# Designing a minibinder for MobC

The target is molybdopterin-guanine dinucleotide biosynthesis protein MobC from Pseudomonas.

Target sequence: MAKRERVNKGRVVSFRLTDEQMAPYEEKIKAAGLSQSAFFRETFLQANPVFEQSSQEYERLLFYYSKASNNLNQLAHSVNRAWKRDIISQALYAKFLNELISIRELISAGVDNAD

Starting binder: DIREKAKEIIEFVKEEMGEEDLEEAFEELEEAIEEGGEIEEILIALLFFIKEALKELLKKGKKLKIKFLKKLSKFEDLPEALVEVFEQ

Predicted complex (target, then binder):
Amino acid sequence: MAKRERVNKGRVVSFRLTDEQMAPYEEKIKAAGLSQSAFFRETFLQANPVFEQSSQEYERLLFYYSKASNNLNQLAHSVNRAWKRDIISQALYAKFLNELISIRELISAGVDNAD
Amino acid sequence: DIREKAKEIIEFVKEEMGEEDLEEAFEELEEAIEEGGEIEEILIALLFFIKEALKELLKKGKKLKIKFLKKLSKFEDLPEALVEVFEQ
């Protein structure tokens, strides 16, 4: 994978693509008349990708998911405590728990489907 | 105050998602607030509204998930409001 490093002129960058990921570029590489390395080097130099921003957004999603989940857990503990102390009715207790459980599951599903 | 927090969530959802998919949940929450419902009733209506908004977010777009979760994470007062009513 790694090639002989060019001590004075640059770093080697390598990556792996599946056949499906590579297919859109095979015709373009032939048309350009370049090696794969030259083609992707020119592509990288001319592009302004935002993939780092996308990764940062996923980290923000996980952060906010963790904070929201902690808040819901604290709320669930409070509801359980109120029930054990006979402060709220069984009907109200069930309503609170059902909504909180549903919200937690929906938040978790939202994180699993993040872009 | 829980009524102010509920209004903030209502405005956020109206601005980001529109009212059509959540009309019944909007009406129930607004009714609980305006009729001077007990804190427990307002909180239940608010949790129901949040649940329905999340269901619609899962259908519509992924970028709205980040905005909504960010909004929910800033509502640390919601758990504390229930603690104050039920345990403090």

All structures and outcomes here are computed predictions, not laboratory measurements.

## I50→R/I66→F

Q: Binder I50 touches target I103, and binder I66 touches target E57 and L61. How does I50→R/I66→F fare against the starting design?

A: Far worse in prediction, with no reliable binding pose. Burying arginine's charge against a hydrophobic residue is a plausible cause.

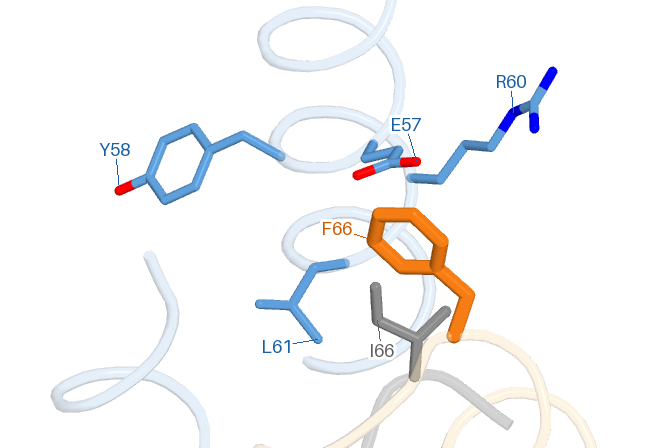
I66→F near target E57 and L61, with the old side chain gray, the new orange and target residues blue. Each close-up shows one of several predicted models, with close polar atoms joined by dashes; a bond that most other predictions lack is treated as absent in the text.

## I44→M/F86→L

Q: I44 meets target K95 and F96, while F86 meets target A82, I88 and F96. Does I44→M/F86→L enhance predicted binding?

A: No, it is essentially unaltered, so the starting design stays. M44 adds target E99, while L86 trades target I88 and F96 for I87. Gains and losses may cancel.

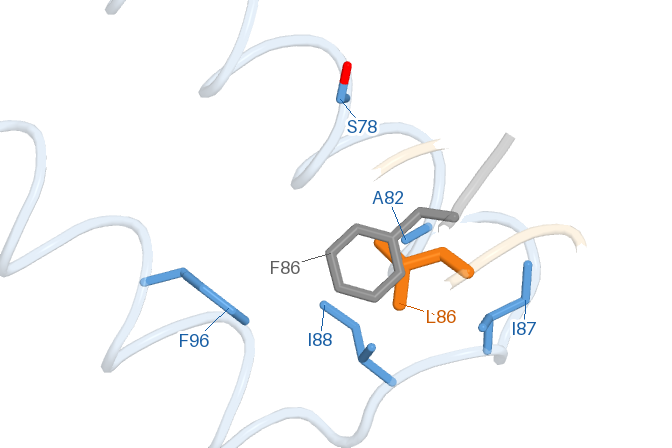
F86→L near target A82, I87, I88 and F96.

## L54→R/L58→I/K70→Y/V83→N

Q: L54 rests on target I103, L106 and I107, L58 on target L106 and A109, and K70 on target Y64. V83 grazes target S78. Is this variant predicted to bind better?

A: No, far worse, without a dependable pose. Arginine probably suits the hydrophobic patch poorly, though no mutation is isolated.

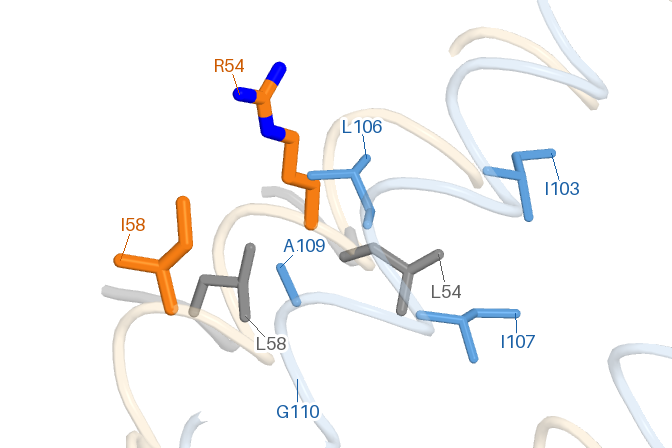
L54→R/L58→I overlaid on the earlier pose, near target I103, L106 and A109.

## L54→Y/I66→V

Q: L54 covers that same patch, and I66 touches target E57 and L61. Is L54→Y/I66→V predicted stronger, weaker or unchanged?

A: Much weaker, with no convincing placement. Tyrosine may crowd the patch, while valine offers less packing surface.

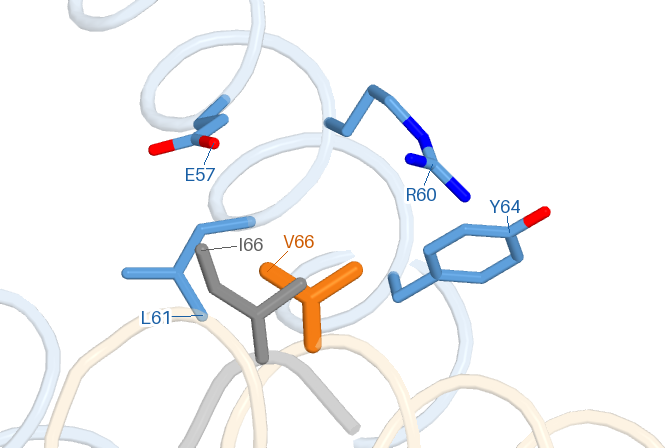
I66→V near target E57, L61 and Y64.

## K62→L/L72→F

Q: K62 hydrogen-bonds to target N113's backbone, and L72 touches target I107. Does K62→L/L72→F reduce predicted affinity?

A: Yes, and the pose becomes uncertain. Leucine's side chain cannot make that hydrogen bond, which may contribute.

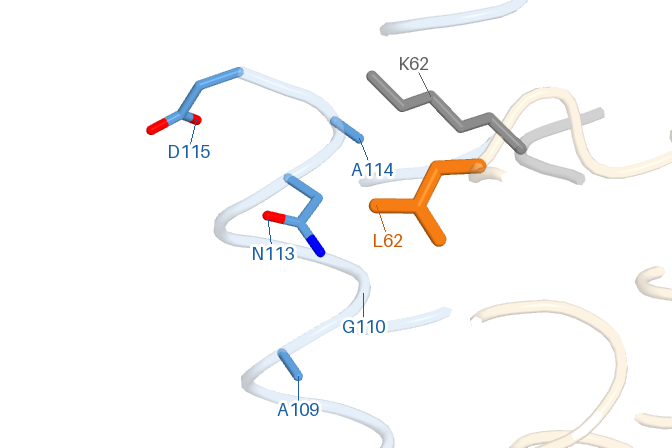
K62→L near target N113 and A114.

## E19→T/F48→R/K65→L/F86→L

Q: E19 has no steady target contact. F48 touches target E99, K65 target G110, and F86 target A82, I88 and F96. How does this variant fare?

A: It is predicted better and becomes the best design so far. R48 forms a salt bridge with target E99, despite the target's positive K95 nearby, and L65 adds hydrophobic contact with target L61. These seem the likeliest contributors, since T19 makes no steady contact and L86 keeps only target A82.

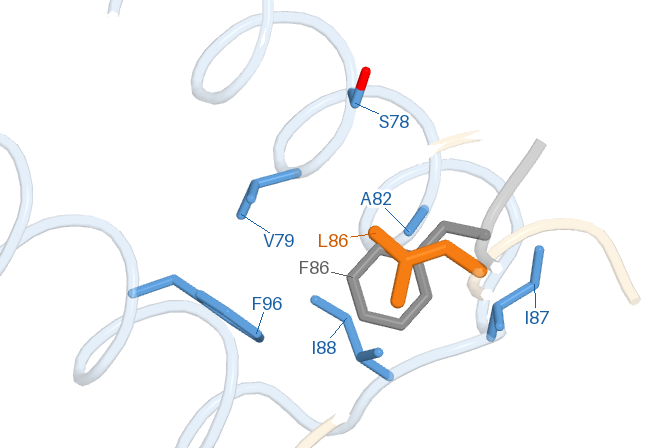
F86→L near target A82, I88 and F96.

## I44→L/L86→R

Q: I44 now touches target L92, K95 and F96, and L86 touches target A82. Does I44→L/L86→R enhance predicted binding?

A: Yes, and both mutations carry forward. L44 loses target L92, R86 has no steady partner, and binder P79 gains a backbone hydrogen bond to target S78. The mutated residues' contacts don't explain the gain.

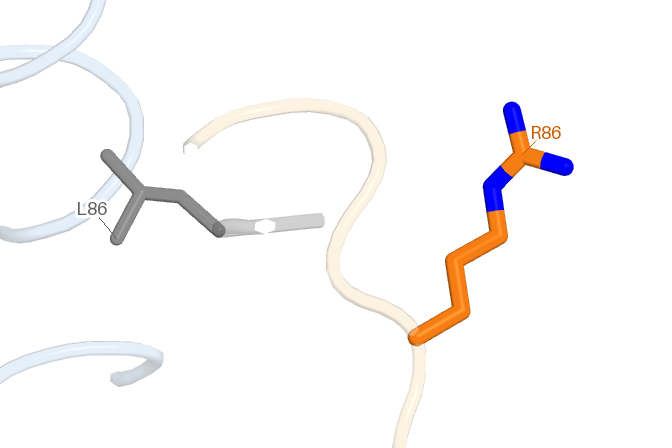
L86→R, with the old binder overlaid on the new pose and no target residue close enough to draw.

## L44→I/L72→W/L78→Q/L82→G

Q: L44 touches target K95 and F96, and L72's backbone hydrogen-bonds to target N71. L78 grazes target L75, and L82 meets target S78 and V79. Is this variant predicted to bind better?

A: No, far worse, although I44 regains target L92 and W72 reaches target A68, L72, I103 and I107. Q78 and G82 make no steady contact, suggesting that the binder's C-terminal loop loses its hydrophobic grip.

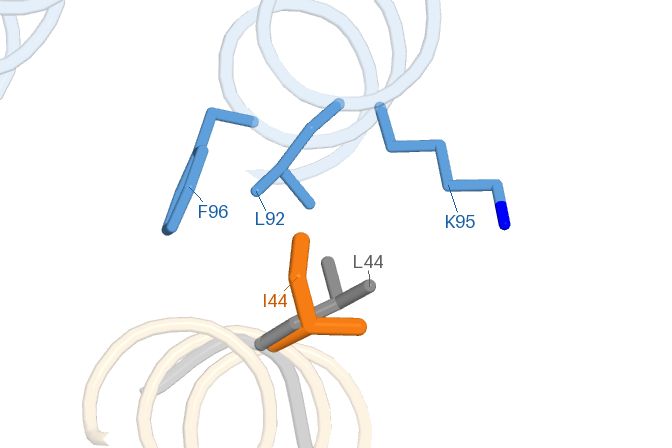
L44→I near target L92, K95 and F96, with the old binder overlaid on the new pose.

## L44→F/L47→N/K62→Y/K70→I

Q: L47 nestles among target L75, F96, E99, L100 and I103. L44 touches target K95 and F96, K62 target L61 and A114, and K70 target Y64. Is predicted binding stronger, weaker or unchanged?

A: Much weaker, with no trustworthy pose. Polar asparagine in a largely hydrophobic pocket is the leading suspect.

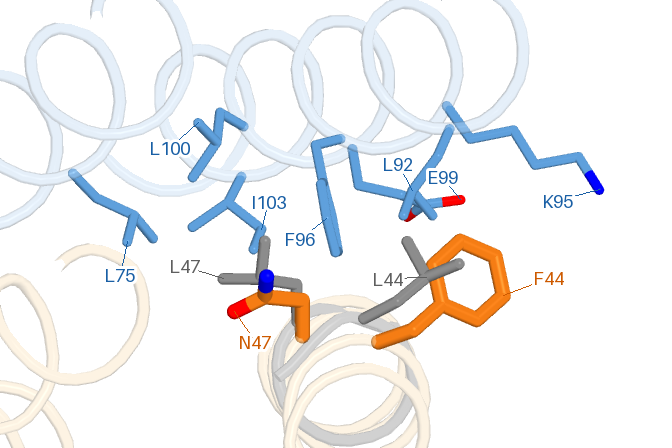
L44→F/L47→N near target L75, F96 and L100.

## L54→A/L78→P

Q: L54 covers target I103, L106 and I107, while L78 grazes target L75. Does L54→A/L78→P reduce predicted affinity?

A: Yes, sharply. A54 keeps only target L106. P78 still grazes target L75, but binder P79 loses its hydrogen bond, so proline may distort the loop.

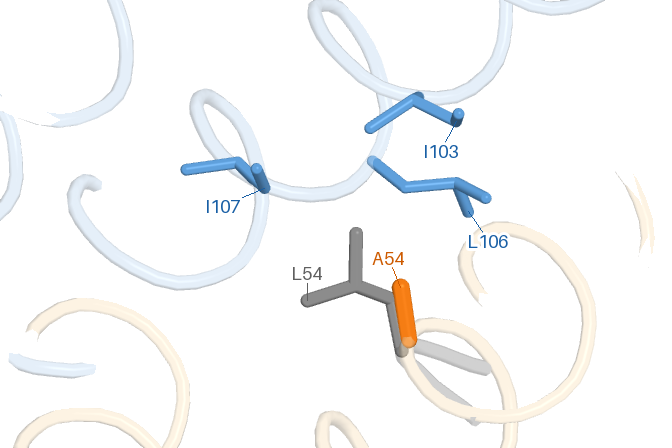
L54→A near target I103, L106 and I107.

## L54→M/K62→E/K63→R/E80→M

Q: L54 covers its hydrophobic patch, K62 touches target L61 and A114, and K63 target E57. E80 has no steady partner. How does this variant fare?

A: It is predicted worse. M54 loses target I103, and R63 only grazes target E57. E62 loses a hydrogen bond to target A114's backbone and sits near target E57, probably repelling it.

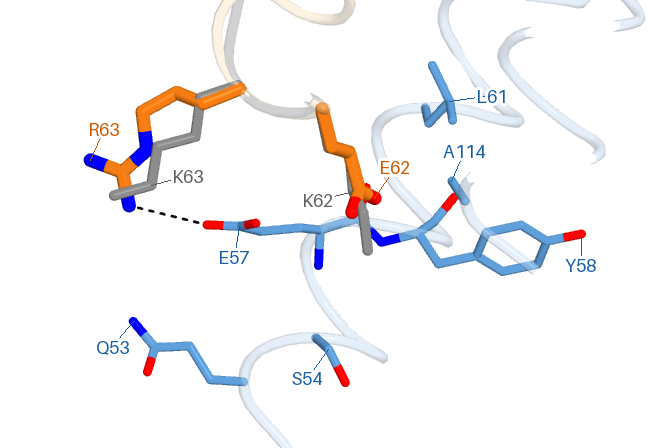
K62→E/K63→R near target E57, L61 and A114.

## L44→F/K51→E

Q: L44 touches target K95 and F96, and K51 forms a salt bridge with target E99. Does L44→F/K51→E enhance predicted binding?

A: No, it diminishes it. F44 adds contact with target E99, but E51 replaces the salt bridge with like charges, the likelier cause.

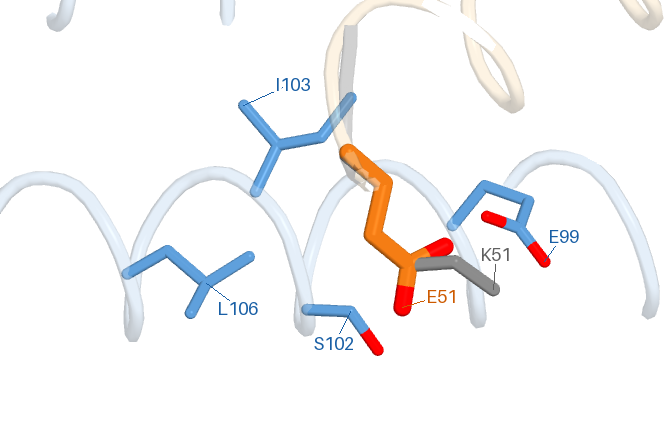
K51→E near target E99, S102 and L106.

## I50→T/S73→I

Q: I50 touches target I103, and S73 meets target K67 and N71. Is I50→T/S73→I predicted to bind better?

A: No, worse, although those contacts persist and I73 adds target Y64. Polar threonine may suit target I103 poorly, and binder L47, L69 and L72 each lose contact.

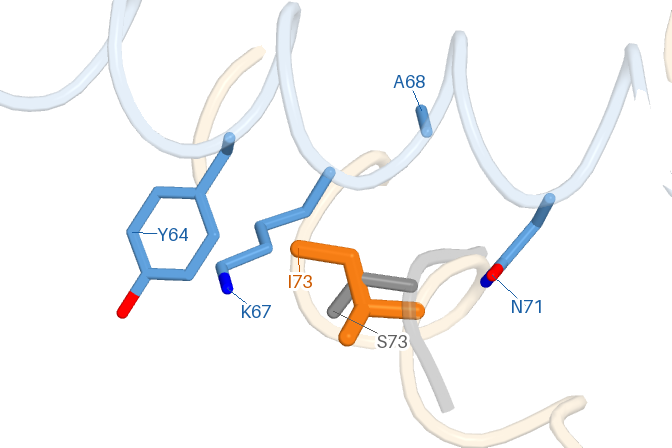
S73→I near target Y64, K67 and N71.

## L47→S/P79→L

Q: L47 fills the pocket beside target F96, and P79 meets target Q74, L75 and S78. Is L47→S/P79→L predicted stronger, weaker or unchanged?

A: Much weaker, and no reliable pose emerges. Small, polar serine probably leaves the pocket unfilled.

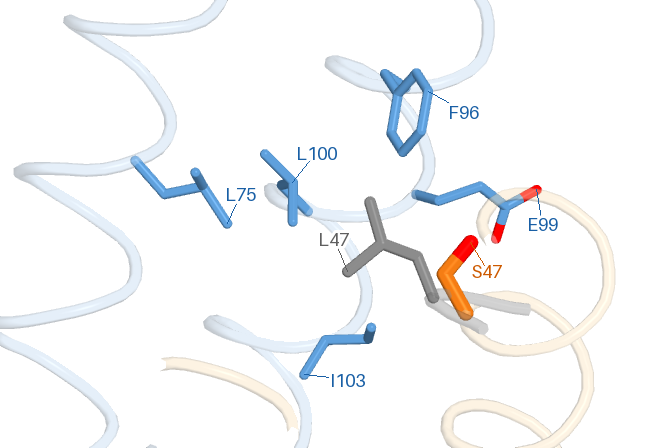
L47→S near target L75, F96 and L100.

## L54→Y/L69→A/E76→K/L82→K

Q: L54 covers its patch, L69 touches target Y64, Y65 and I107, E76 grazes target N71, and L82 meets target S78 and V79. Do these mutations reduce predicted affinity?

A: Yes, greatly, leaving the pose unresolved. Replacing three interface leucines likely disrupts too much hydrophobic packing.

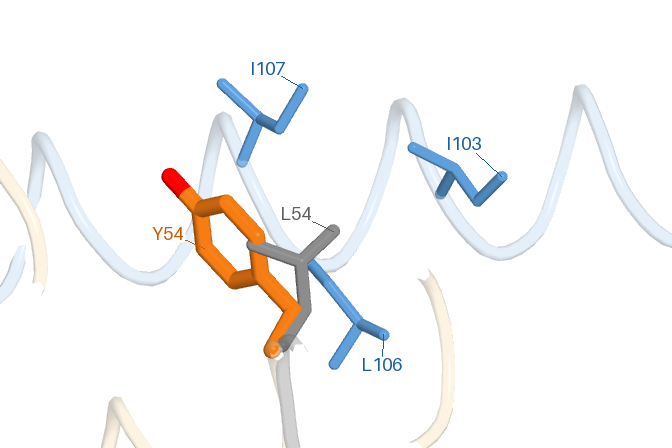
L54→Y near target I103, L106 and I107.

## L54→A/V83→D

Q: L54 covers target I103, L106 and I107, and V83 rests on target S78. How does L54→A/V83→D fare?

A: It is predicted better and becomes the best design so far. A54 again keeps only target L106, while D83 hydrogen-bonds to target S78 and forms a salt bridge with target R81. L54→A fares far worse alongside L78→P, so the accompanying loop mutation probably makes the difference.

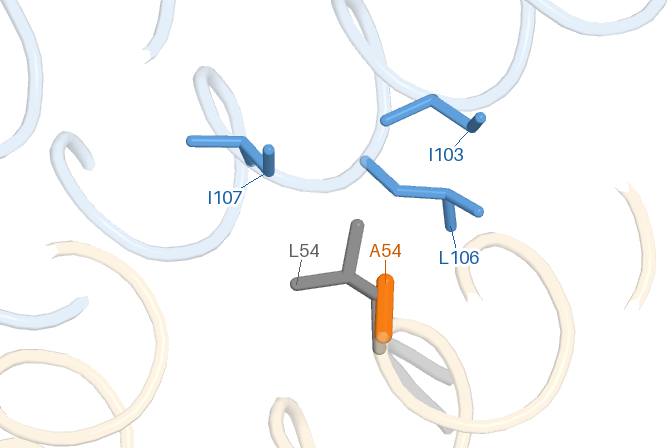
L54→A near target I103, L106 and I107.

## L43→F/I50→M

Q: L43 touches target L75 and F96, and I50 target I103. Does L43→F/I50→M enhance predicted binding?

A: No, it falls steeply. Both positions keep their partners, but binder E40 loses target F96 and binder L47 loses target L75. Bulky phenylalanine may push its neighbours away.

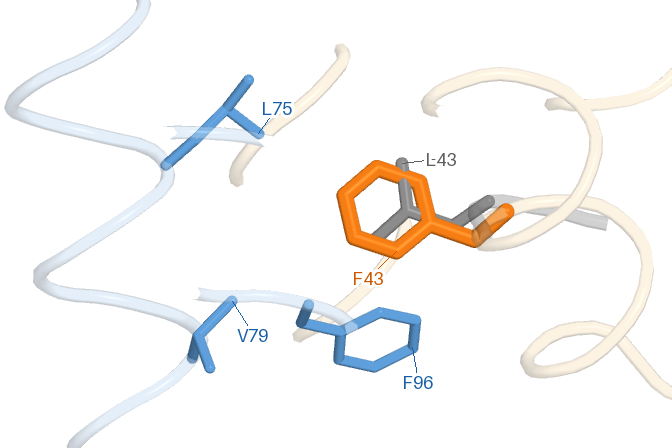
L43→F near target L75, V79 and F96.

## L43→F/L69→T

Q: L43 meets target L75 and F96, and L69 target Y64, Y65 and I107. Is L43→F/L69→T predicted to bind better?

A: No, far worse. Binder E40 and L47 suffer the same losses, and T69 no longer reaches target I107, probably compounding the damage.

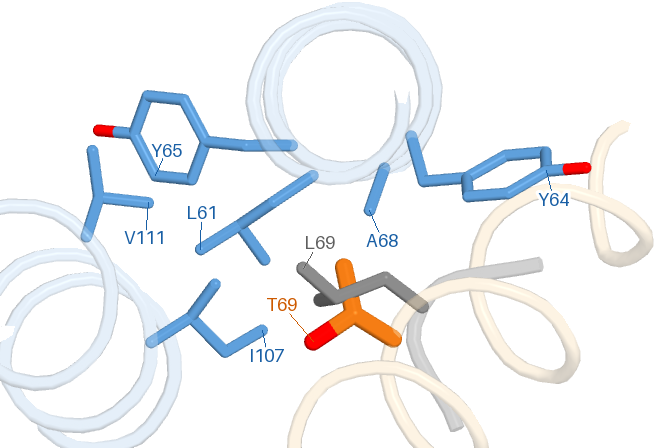
L69→T near target Y64, Y65 and I107.

## L43→F/P79→A

Q: L43 touches target L75 and F96, and P79 target N71 and Q74. Is L43→F/P79→A predicted stronger, weaker or unchanged?

A: Weaker. A79 shifts to target L75. The losses at binder E40 and L47 recur in every F43 design, implicating phenylalanine's bulk.

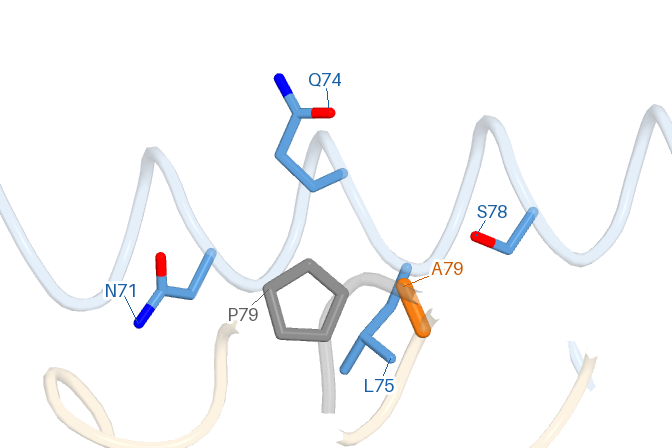
P79→A near target N71, Q74 and L75.

## The best design

The overall best carries E19→T/I44→L/F48→R/L54→A/K65→L/V83→D/F86→R and is predicted to bind far better than the start, with a confidently modelled interface.

Final binder: DIREKAKEIIEFVKEEMGTEDLEEAFEELEEAIEEGGEIEEILLALLRFIKEAAKELLKKGKKLLIKFLKKLSKFEDLPEALDEVREQ

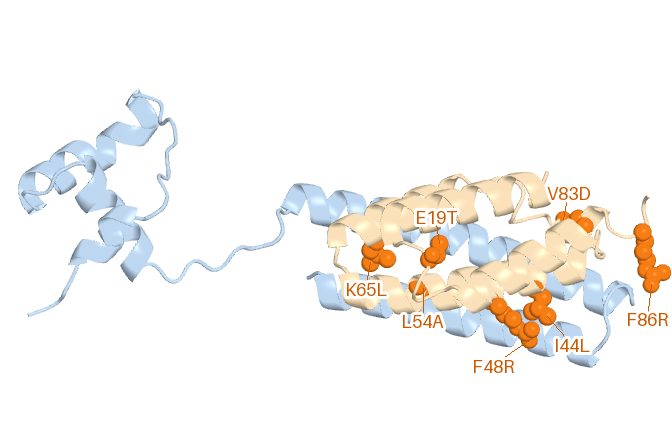
The final complex, with the target pale blue, the binder pale orange and mutated side chains as orange spheres.

## What MobC wants from a binder

The predictions favor an aliphatic core. On the binder's third helix, L43, L44, L47 and I50 cover the surface around target L75, F96 and I103. On the fourth, L65 and L69 cover target L61, Y64, Y65 and I107. Loop residues L78, P79 and L82 extend the packing.

Around that core, they favor complementary charges: binder R48 and K51 for target E99, binder K62 for target E57, and binder D83 for target R81.

Mutations always come in groups here, so individual lessons are inferences. The predictions disfavor polar residues at binder positions 47 and 50, phenylalanine at 43, smaller residues at 69, and acids at 51 or 62. Position 54 accommodates leucine or, in the right company, alanine, while designs with arginine or tyrosine there fare far worse.